# Designing an antibody Fv against a response regulator

The target is a Terrabacteria response regulator, possibly a single domain of it: MEFELLAVLAAGSGEAISRSTLLKKVWGYDGNGDTRLVNVHIQRLRAKVEDDPEKPQIIVTVRGIGYKFVTPSPLSGQTA

The starting antibody Fv: VH: DVQLQESGPGLVKPSQSLSLTCTVTGYLIAIFYFLNWIRQFPGNKLEWMGYIFVFNYTNYNPSLKSRISITRDTSKNQFFLQLNSVTTEDTATYYCAIMVNAFQYWGQGTLVTVSA VL: DIVLTQSPTIMSVSPGEKVTLTCSASSSVSNNFFYWYQQKPGSSPKVWIYSTSKLASGVPARFSGSGSGTSYSLTISSMEAEDAASYFCLQVLVGRFTFGGGTKLELK

The two are predicted to dock like this:
Amino acid sequence: MEFELLAVLAAGSGEAISRSTLLKKVWGYDGNGDTRLVNVHIQRLRAKVEDDPEKPQIIVTVRGIGYKFVTPSPLSGQTA
Amino acid sequence: DVQLQESGPGLVKPSQSLSLTCTVTGYLIAIFYFLNWIRQFPGNKLEWMGYIFVFNYTNYNPSLKSRISITRDTSKNQFFLQLNSVTTEDTATYYCAIMVNAFQYWGQGTLVTVSA
Amino acid sequence: DIVLTQSPTIMSVSPGEKVTLTCSASSSVSNNFFYWYQQKPGSSPKVWIYSTSKLASGVPARFSGSGSGTSYSLTISSMEAEDAASYFCLQVLVGRFTFGGGTKLELK
């Protein structure tokens, strides 16, 4: 599940993805799922990929919207 | 200054395996990138074939699932396509592509012709 | 699997005219996971619009994207000669990528 969640976040164009969209894309829910499930799996994902899960730099909360993936490298479409 | 270059044989006989290499320069491939193979048929149609991702997680187009393998060698900054049991319908231009938010980096493409 | 349908296959447009290209999905797609690509002859495809409406770097302001659910469009406010190309839509669902069949945009 954590790899699927990471794949969906990484494919989300660097933009915030709502918890309901993540439920649909990762777990297949059609809008009736418990969004707290997303929070639990985000916490587990941060424990795997963040240097400090309490100060996340890769899997970032966007308050009032959801979560986004921040590319950890300068491959974000710019050359020096 | 990220560059991708496809390499491999341009002609493959039916029933054999097609093997291609994507060599990446200007940046390392080892972290959070979707490393994709995409092909374009005569008549312009594009088909996503599959990707390899972090921790060697792979995802393949279901139409190719029994025949395709994508691997990588991060020490050489390369990733690979193997397509088994090819037919003339596999004749296409094959592209490697790295996705960051989208397919932002593509190789030039290499034409592979499957012919007796 | 989801099918993306682009019609017509070829569209001829005079310079200065407004262009609207459409892409229809067989089921609903999230706007974050919808893209447009431009491809000129002899070249690989380039990302042109991402997240439905965001222009990729270097894309002229005359381009725009819109849509939601199953209906998406790319608009050129005024056709330029350099805009003649094939345009493909792309969606991502459950970690799979699906391209539309493409529309070849020609200058009349």

Binder residues are marked HC (heavy chain) or LC (light chain), and unmarked residues belong to the target. Numbering is sequential along each chain.

The site includes a helical face from Phe3 to Ala11, with hydrophobic Val49, Ile58 and Phe69 nearby. It extends to a loop carrying Ser13 and Glu15, and to the stretch from Thr71 to Gln78. All structures and binding effects here are computed, and none has been tested experimentally.

Each mutant is made from, and compared with, the current lead, initially the starting Fv.

## 1. HC L28S, HC F32W and LC Y35W

What do two tryptophans and a serine do? HC Phe32 in CDR-H1 rests against Leu6, Val49, Ile58, Phe69 and Pro72. LC Tyr35 hydrogen-bonds to Ser13 and the Ala11 backbone, while HC Leu28 has no lasting contact.

Result: Predicted binding is stronger, and all three changes carry forward. HC Trp32 keeps the same partners and may fill their hydrophobic patch better. LC Trp35 trades hydrogen bonds for packing on Ala11, and HC Ser28 stays uninvolved. No change can be credited alone.

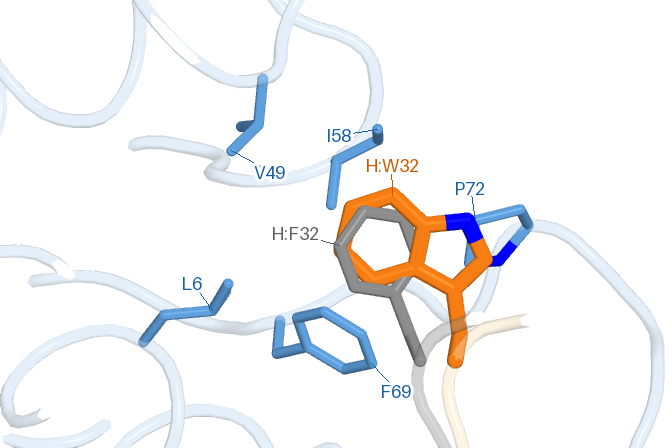
HC F32W beside Leu6, Val49, Ile58, Phe69 and Pro72, with the old side chain gray, the new one orange and target residues blue. Only one of the repeated predictions is pictured each time, with dashes for its possible hydrogen bonds; a bond that most other predictions lack is treated as absent in the text.

## 2. HC Y27N and HC A30S

How do small polar residues fare in CDR-H1? HC Tyr27 only grazes Gln78, and HC Ala30 makes no steady contact.

Result: The modelled interface improves, and this mutant becomes the current lead. HC Asn27 meets Leu75, and HC Ser30 brushes Ser73. HC Tyr33 gains Leu75 packing and a hydrogen bond to the Ser73 backbone, so the pair may help this stretch settle against the binder.

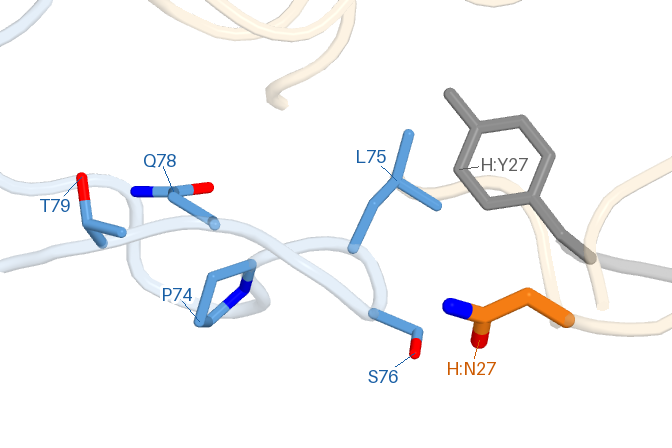
HC Y27N near Pro74, Leu75, Ser76 and Gln78.

## 3. LC G95E

What happens with an acid in CDR-L3? LC Gly95 lightly touches Ala7 and Val8.

Result: Predicted binding is essentially unchanged, so the current lead stays. The glutamate finds no steady partner, although LC Val94 now contacts Val8. This position seems peripheral.

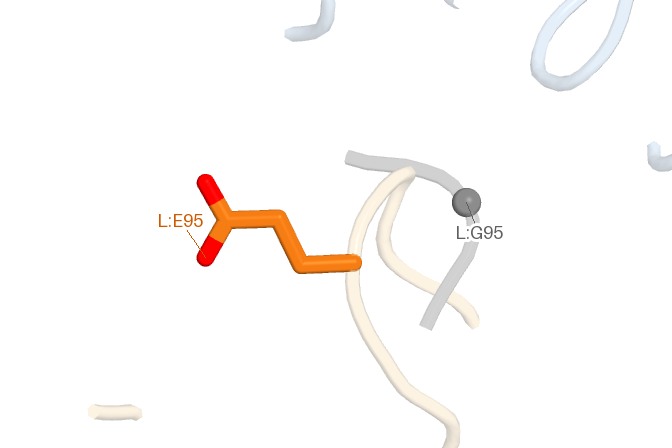
LC G95E, with the old binder overlaid on the new pose and no target residue near enough to draw.

## 4. HC N101G

What does removing a CDR-H3 side chain do? HC Asn101 lies against Ser13 and hydrogen-bonds to Thr71 and the Gly14 backbone.

Result: The mutant comes out ahead in the prediction and becomes the current lead. Glycine only skims Ala10, Ala11 and Ser13, but the HC Ala102 backbone now hydrogen-bonds to Ser13, and HC Ile98 and HC Phe103 reach Leu75. Extra room or flexibility probably lets the whole loop fit better.

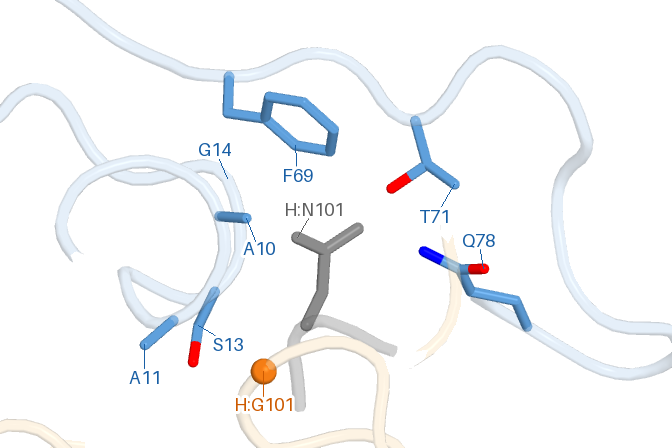
HC N101G near Ala10, Ala11, Ser13, Gly14 and Thr71.

## 5. HC V100D

How does an acid compare with a nonpolar residue next door? HC Val100 packs against Thr71 and Leu75.

Result: The change is computed to be favorable and joins the current lead. Aspartate keeps both contacts and adds hydrogen bonds to Thr71 and the Leu75 backbone, while HC Asn27 releases Leu75 and Ser76. A short carboxylate seems well placed to accept bonds that valine cannot.

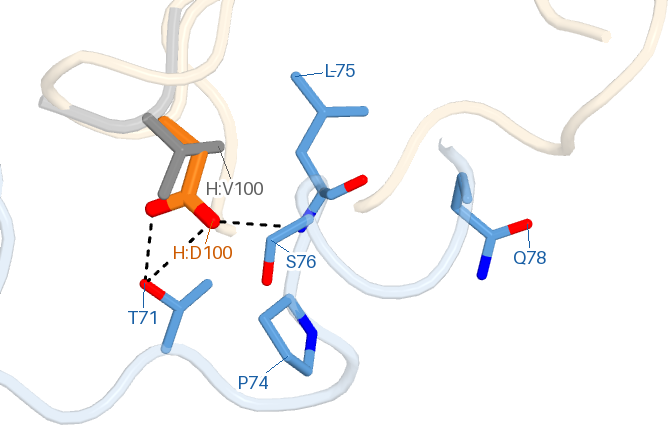
HC V100D beside Thr71, Pro74, Leu75 and Ser76.

## 6. LC Y50I

What follows from replacing a framework aromatic? LC Tyr50 leans on Ser13.

Result: This mutant is expected to be a much weaker binder and is set aside. Isoleucine makes no stable contact, and HC Tyr33 loses Thr71, Ser73 and Leu75. The ring may support the binding pose well beyond its own contact.

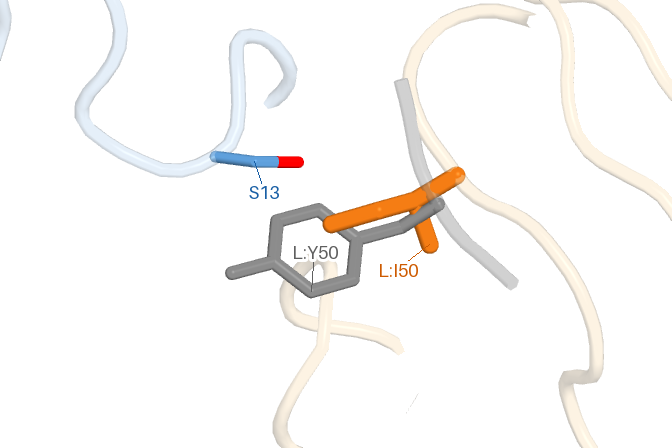
LC Y50I near Ser13.

## 7. LC F33Y

What does an added hydroxyl do in CDR-L1? LC Phe33 nestles among Val8, Ala11, Gly12, Ile17, Thr21 and Lys25.

Result: The prediction is about level, and the current lead stands. Tyrosine preserves the packing and hydrogen-bonds to the Val8 backbone. That bond may only repay the cost of taking the hydroxyl out of water.

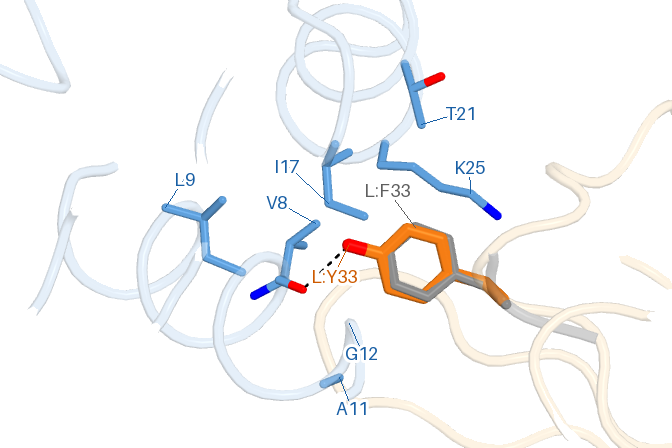
LC F33Y among Val8, Ala11, Gly12, Ile17, Thr21 and Lys25.

## 8. HC D100Y

How does a large ring fare here? HC Asp100 touches and hydrogen-bonds to both Thr71 and Leu75.

Result: The modelled interface deteriorates sharply, and aspartate stays. Tyrosine retains the packing but exchanges those bonds for one to the Ser73 backbone. HC Tyr33 loses Thr71 and Ser73, and HC Ile98 loses Leu75, suggesting that the ring crowds its neighbors.

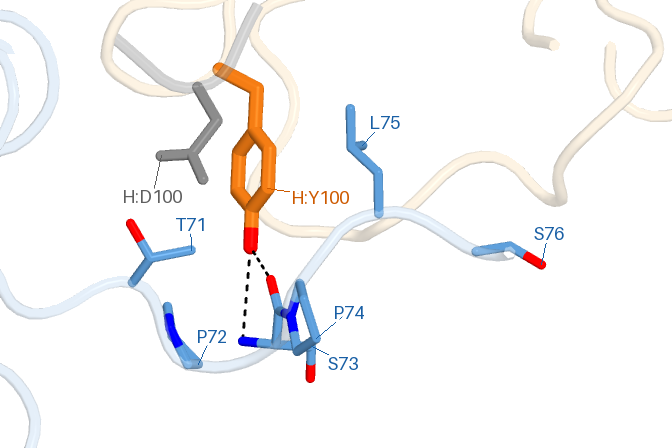
HC D100Y beside Thr71, Ser73, Pro74 and Leu75.

## 9. HC A102V

What does branching do at this CDR-H3 position? HC Ala102 hydrogen-bonds to Ser13 through its backbone.

Result: Predicted binding is weaker, so alanine remains. The backbone bond survives, but LC Tyr50 parts from Ser13. Valine's extra bulk may disturb the fit around that serine.

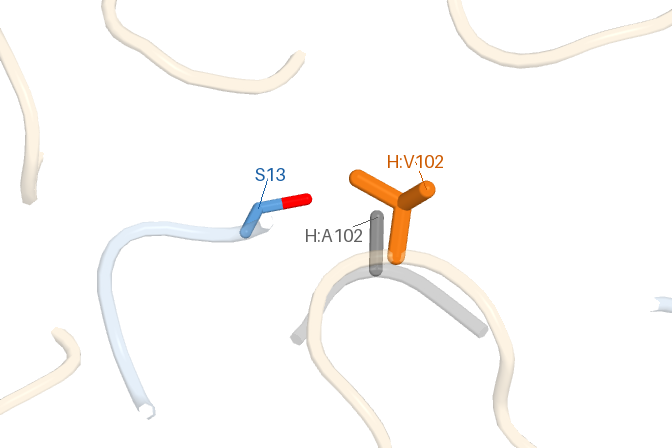
HC A102V near Ser13.

## 10. HC Y33T, HC D100E and HC F103W

What happens when the residues around Leu75 are resized? HC Tyr33 covers Thr71, Pro74 and Leu75 and bonds to the Ser73 backbone. HC Asp100 bonds to Thr71 and Leu75, and HC Phe103 touches Leu75 and Ser76.

Result: The mutant falls far behind in the prediction and is dropped. HC Thr33 and HC Trp103 make no steady contact. HC Glu100 keeps the Leu75 bond but not the Thr71 bond, and HC Ala102 releases Ser13. Any of these losses could contribute.

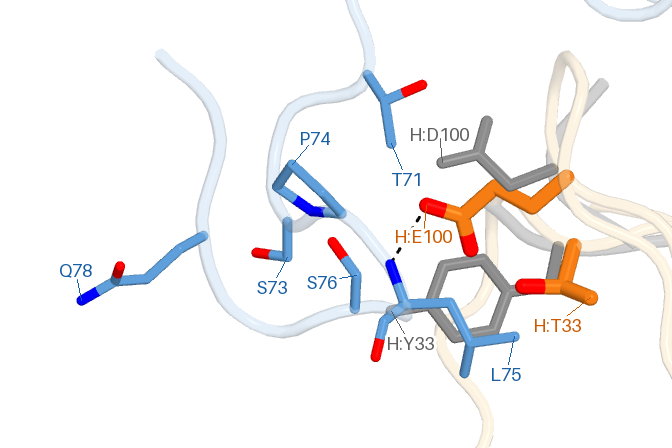
HC D100E and HC Y33T near Thr71, Ser73, Pro74 and Leu75.

## 11. HC Y33E and HC F103L

How do an acid and a leucine compare with two rings? HC Tyr33 spans Thr71 to Leu75, and HC Phe103 contacts Leu75 and Ser76.

Result: The pair is computed to be strongly unfavorable, and neither change is kept. HC Glu33 touches only Leu75, HC Leu103 disengages, and HC Asp100 loses its hydrogen bonds. HC Val2 and HC Asn27 pick up Leu75, apparently without making up for the lost packing and bonds.

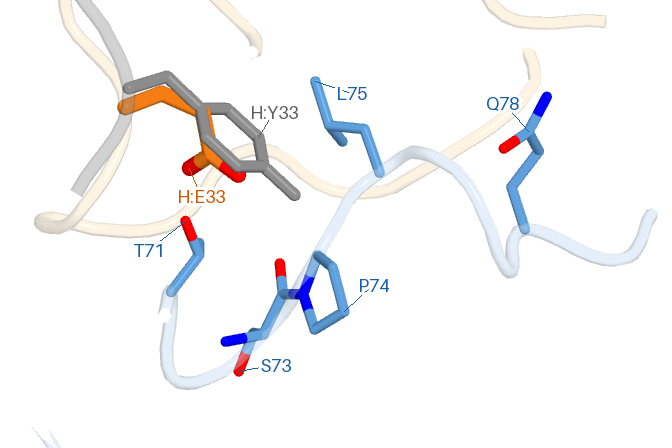
HC Y33E near Thr71, Ser73, Pro74 and Leu75.

## 12. HC F55L

How does an aliphatic side chain behave in CDR-H2? HC Phe55 sits against Phe3 and Val49.

Result: Predicted binding is far weaker, so phenylalanine stays. Leucine holds neither partner. It is hydrophobic too, but probably lacks the reach and flat face this surface needs.

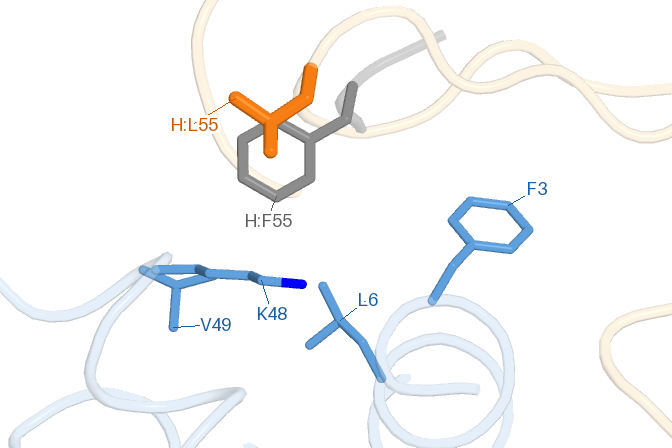
HC F55L near Phe3, Leu6 and Val49.

## 13. HC Y57F

What does removing a CDR-H2 hydroxyl do? HC Tyr57 packs against Phe3.

Result: The mutant comes out behind in the prediction and is not kept. Phenylalanine touches both Phe3 and Glu4, while LC Asn32 loses Ile17. These contacts do not clearly explain the decline.

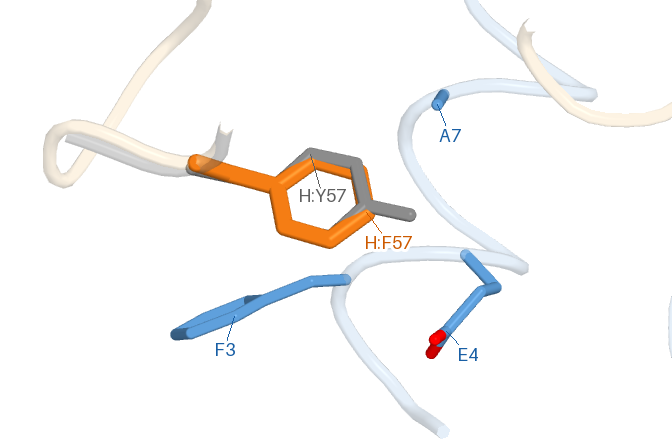
HC Y57F beside Phe3, Glu4 and Ala7.

## 14. HC W32Y and LC K54L

What happens when a ring shrinks and a charge goes? HC Trp32 occupies the patch around Leu6 and Phe69, and LC Lys54 in CDR-L2 forms a salt bridge with Glu15.

Result: A much weaker binder is expected, and the current lead stays. No reliable binding pose emerges. Leucine cannot form the salt bridge, and tyrosine may bring a hydroxyl into a nonpolar patch, but their effects cannot be separated.

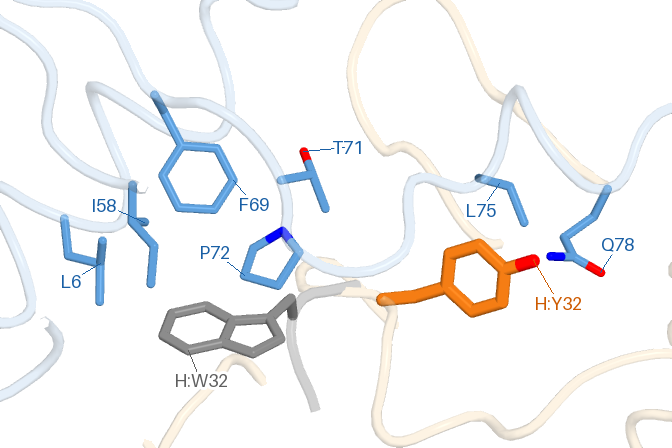
HC W32Y, overlaid on the earlier design's pose, near Leu6, Ile58, Phe69 and Pro72.

## 15. HC N27Y and HC Y33E

What if the tyrosine sits elsewhere in CDR-H1? HC Asn27 touches Gln78, while HC Tyr33 lies along Thr71 to Leu75.

Result: The modelled interface deteriorates greatly, and both changes are discarded. Both new residues hydrogen-bond to Ser73, and HC Tyr27 covers Pro74 and Leu75. However, HC Glu33 does not contact Thr71, and HC Asp100 loses its bond there. The new contacts seem a poor substitute for that arrangement.

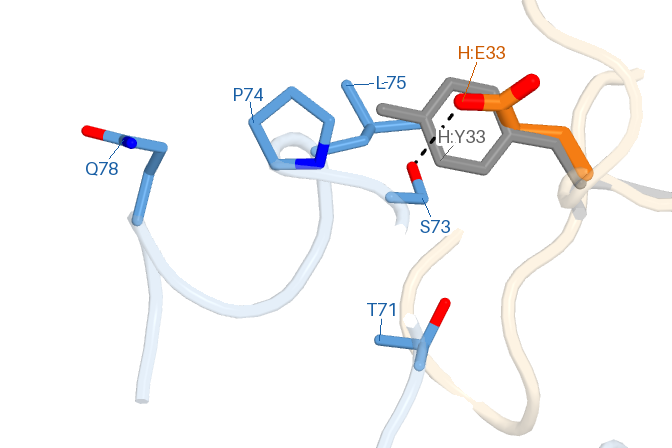
HC Y33E near Thr71, Ser73, Pro74, Leu75 and Gln78.

## 16. HC N27G, HC Q104A and LC F33I

What comes of trimming side chains on both chains? HC Asn27 contacts Gln78, HC Gln104 grazes Leu75, and LC Phe33 packs broadly around Val8 and Ile17.

Result: Predicted binding is much weaker, and the current lead holds. The model cannot place this mutant with confidence. Losing the well-packed LC ring is a plausible cause, though that change is not tested alone.

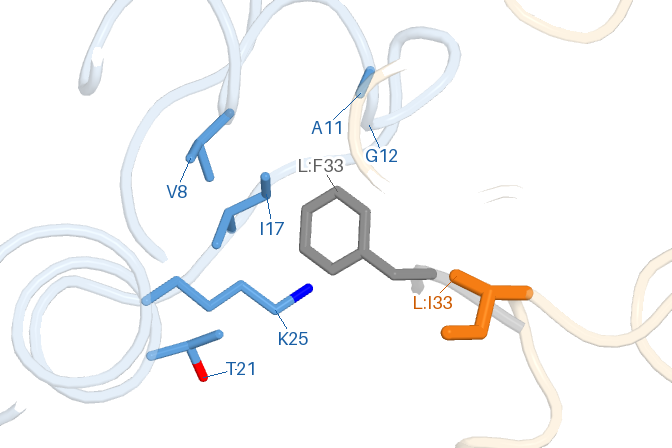
LC F33I near Val8, Ala11, Gly12, Ile17, Thr21 and Lys25.

## 17. HC F53L

How does leucine fare against the helix? HC Phe53 in CDR-H2 lies across Leu6, Ala7 and Ala10.

Result: The change is computed to be highly unfavorable and is left out. No dependable pose is found. The small alanines probably leave a shallow surface that a flat ring covers better.

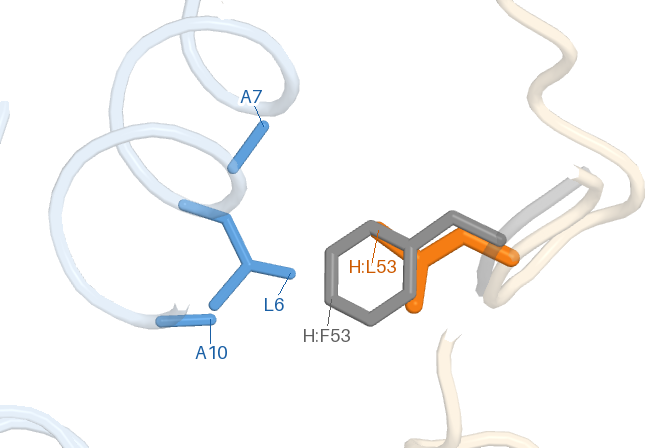
HC F53L near Leu6, Ala7 and Ala10.

## 18. HC F103K and LC V94E

What do charges do in the two CDR3 loops? HC Phe103 rests on Leu75 and Ser76, and LC Val94 brushes Glu4, Val8 and Lys25.

Result: The mutant lands far behind in the prediction and is not adopted. Its pose is uncertain. Lysine may suit Leu75 poorly, and glutamate may be repelled by Glu4, but neither is tested separately.

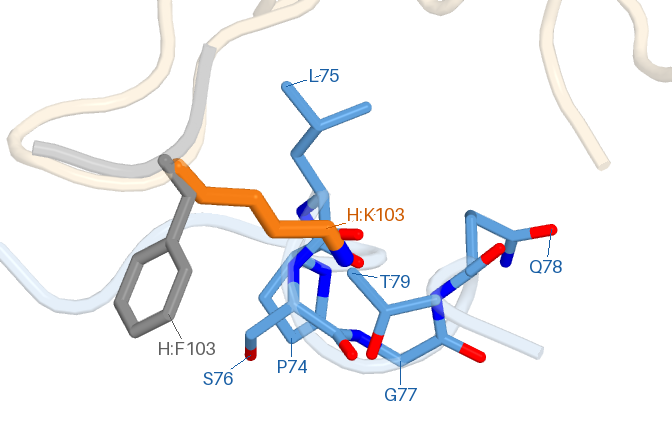
HC F103K, overlaid on the earlier design's pose, near Pro74, Leu75 and Ser76.

## The best design

Mutant 5 is the best overall, carrying HC Y27N, L28S, A30S, F32W, V100D and N101G, plus LC Y35W. It is expected to be a much stronger binder than the starting Fv, and its modelled interface is of moderate confidence.

Its sequence: VH: DVQLQESGPGLVKPSQSLSLTCTVTGNSISIWYFLNWIRQFPGNKLEWMGYIFVFNYTNYNPSLKSRISITRDTSKNQFFLQLNSVTTEDTATYYCAIMDGAFQYWGQGTLVTVSA VL: DIVLTQSPTIMSVSPGEKVTLTCSASSSVSNNFFWWYQQKPGSSPKVWIYSTSKLASGVPARFSGSGSGTSYSLTISSMEAEDAASYFCLQVLVGRFTFGGGTKLELK

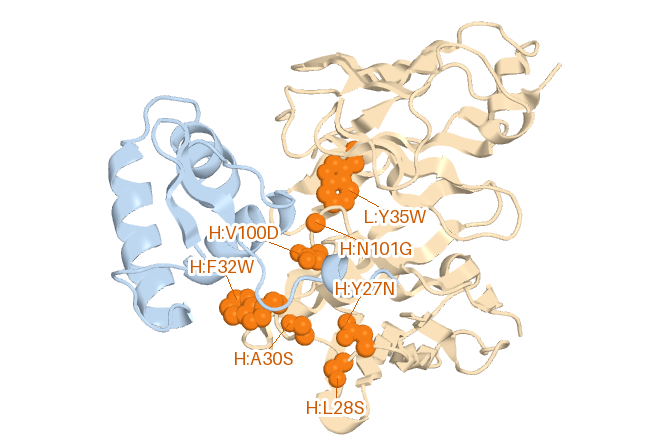
The final complex, with the target pale blue, the binder pale orange and side chains that differ from the start as orange spheres.

## What this target wants from a binder

The predictions favor aromatic rings on the hydrophobic surfaces. HC Phe53 covers Leu6, Ala7 and Ala10, HC Phe55 meets Phe3 and Val49, and HC Tyr57 is preferred to phenylalanine beside Phe3. The best design also places HC Trp32 by Ile58 and Phe69, and HC Tyr33 and HC Phe103 around Leu75, though these are only tested in combinations. At LC 33, phenylalanine and tyrosine serve about equally.

In CDR-H3, the predictions favor compact residues: HC Asp100 bonding to Thr71 and Leu75, glycine at HC 101, and HC Ala102 offering its backbone to Ser13. LC Tyr50 supports that serine, and LC Lys54 pairs with Glu15.

They argue against aliphatic replacements at HC 53, HC 55 and LC 50, and against added bulk at HC 100 or HC 102. An extra hydrogen bond is no guarantee of a predicted gain, especially when neighboring contacts are lost.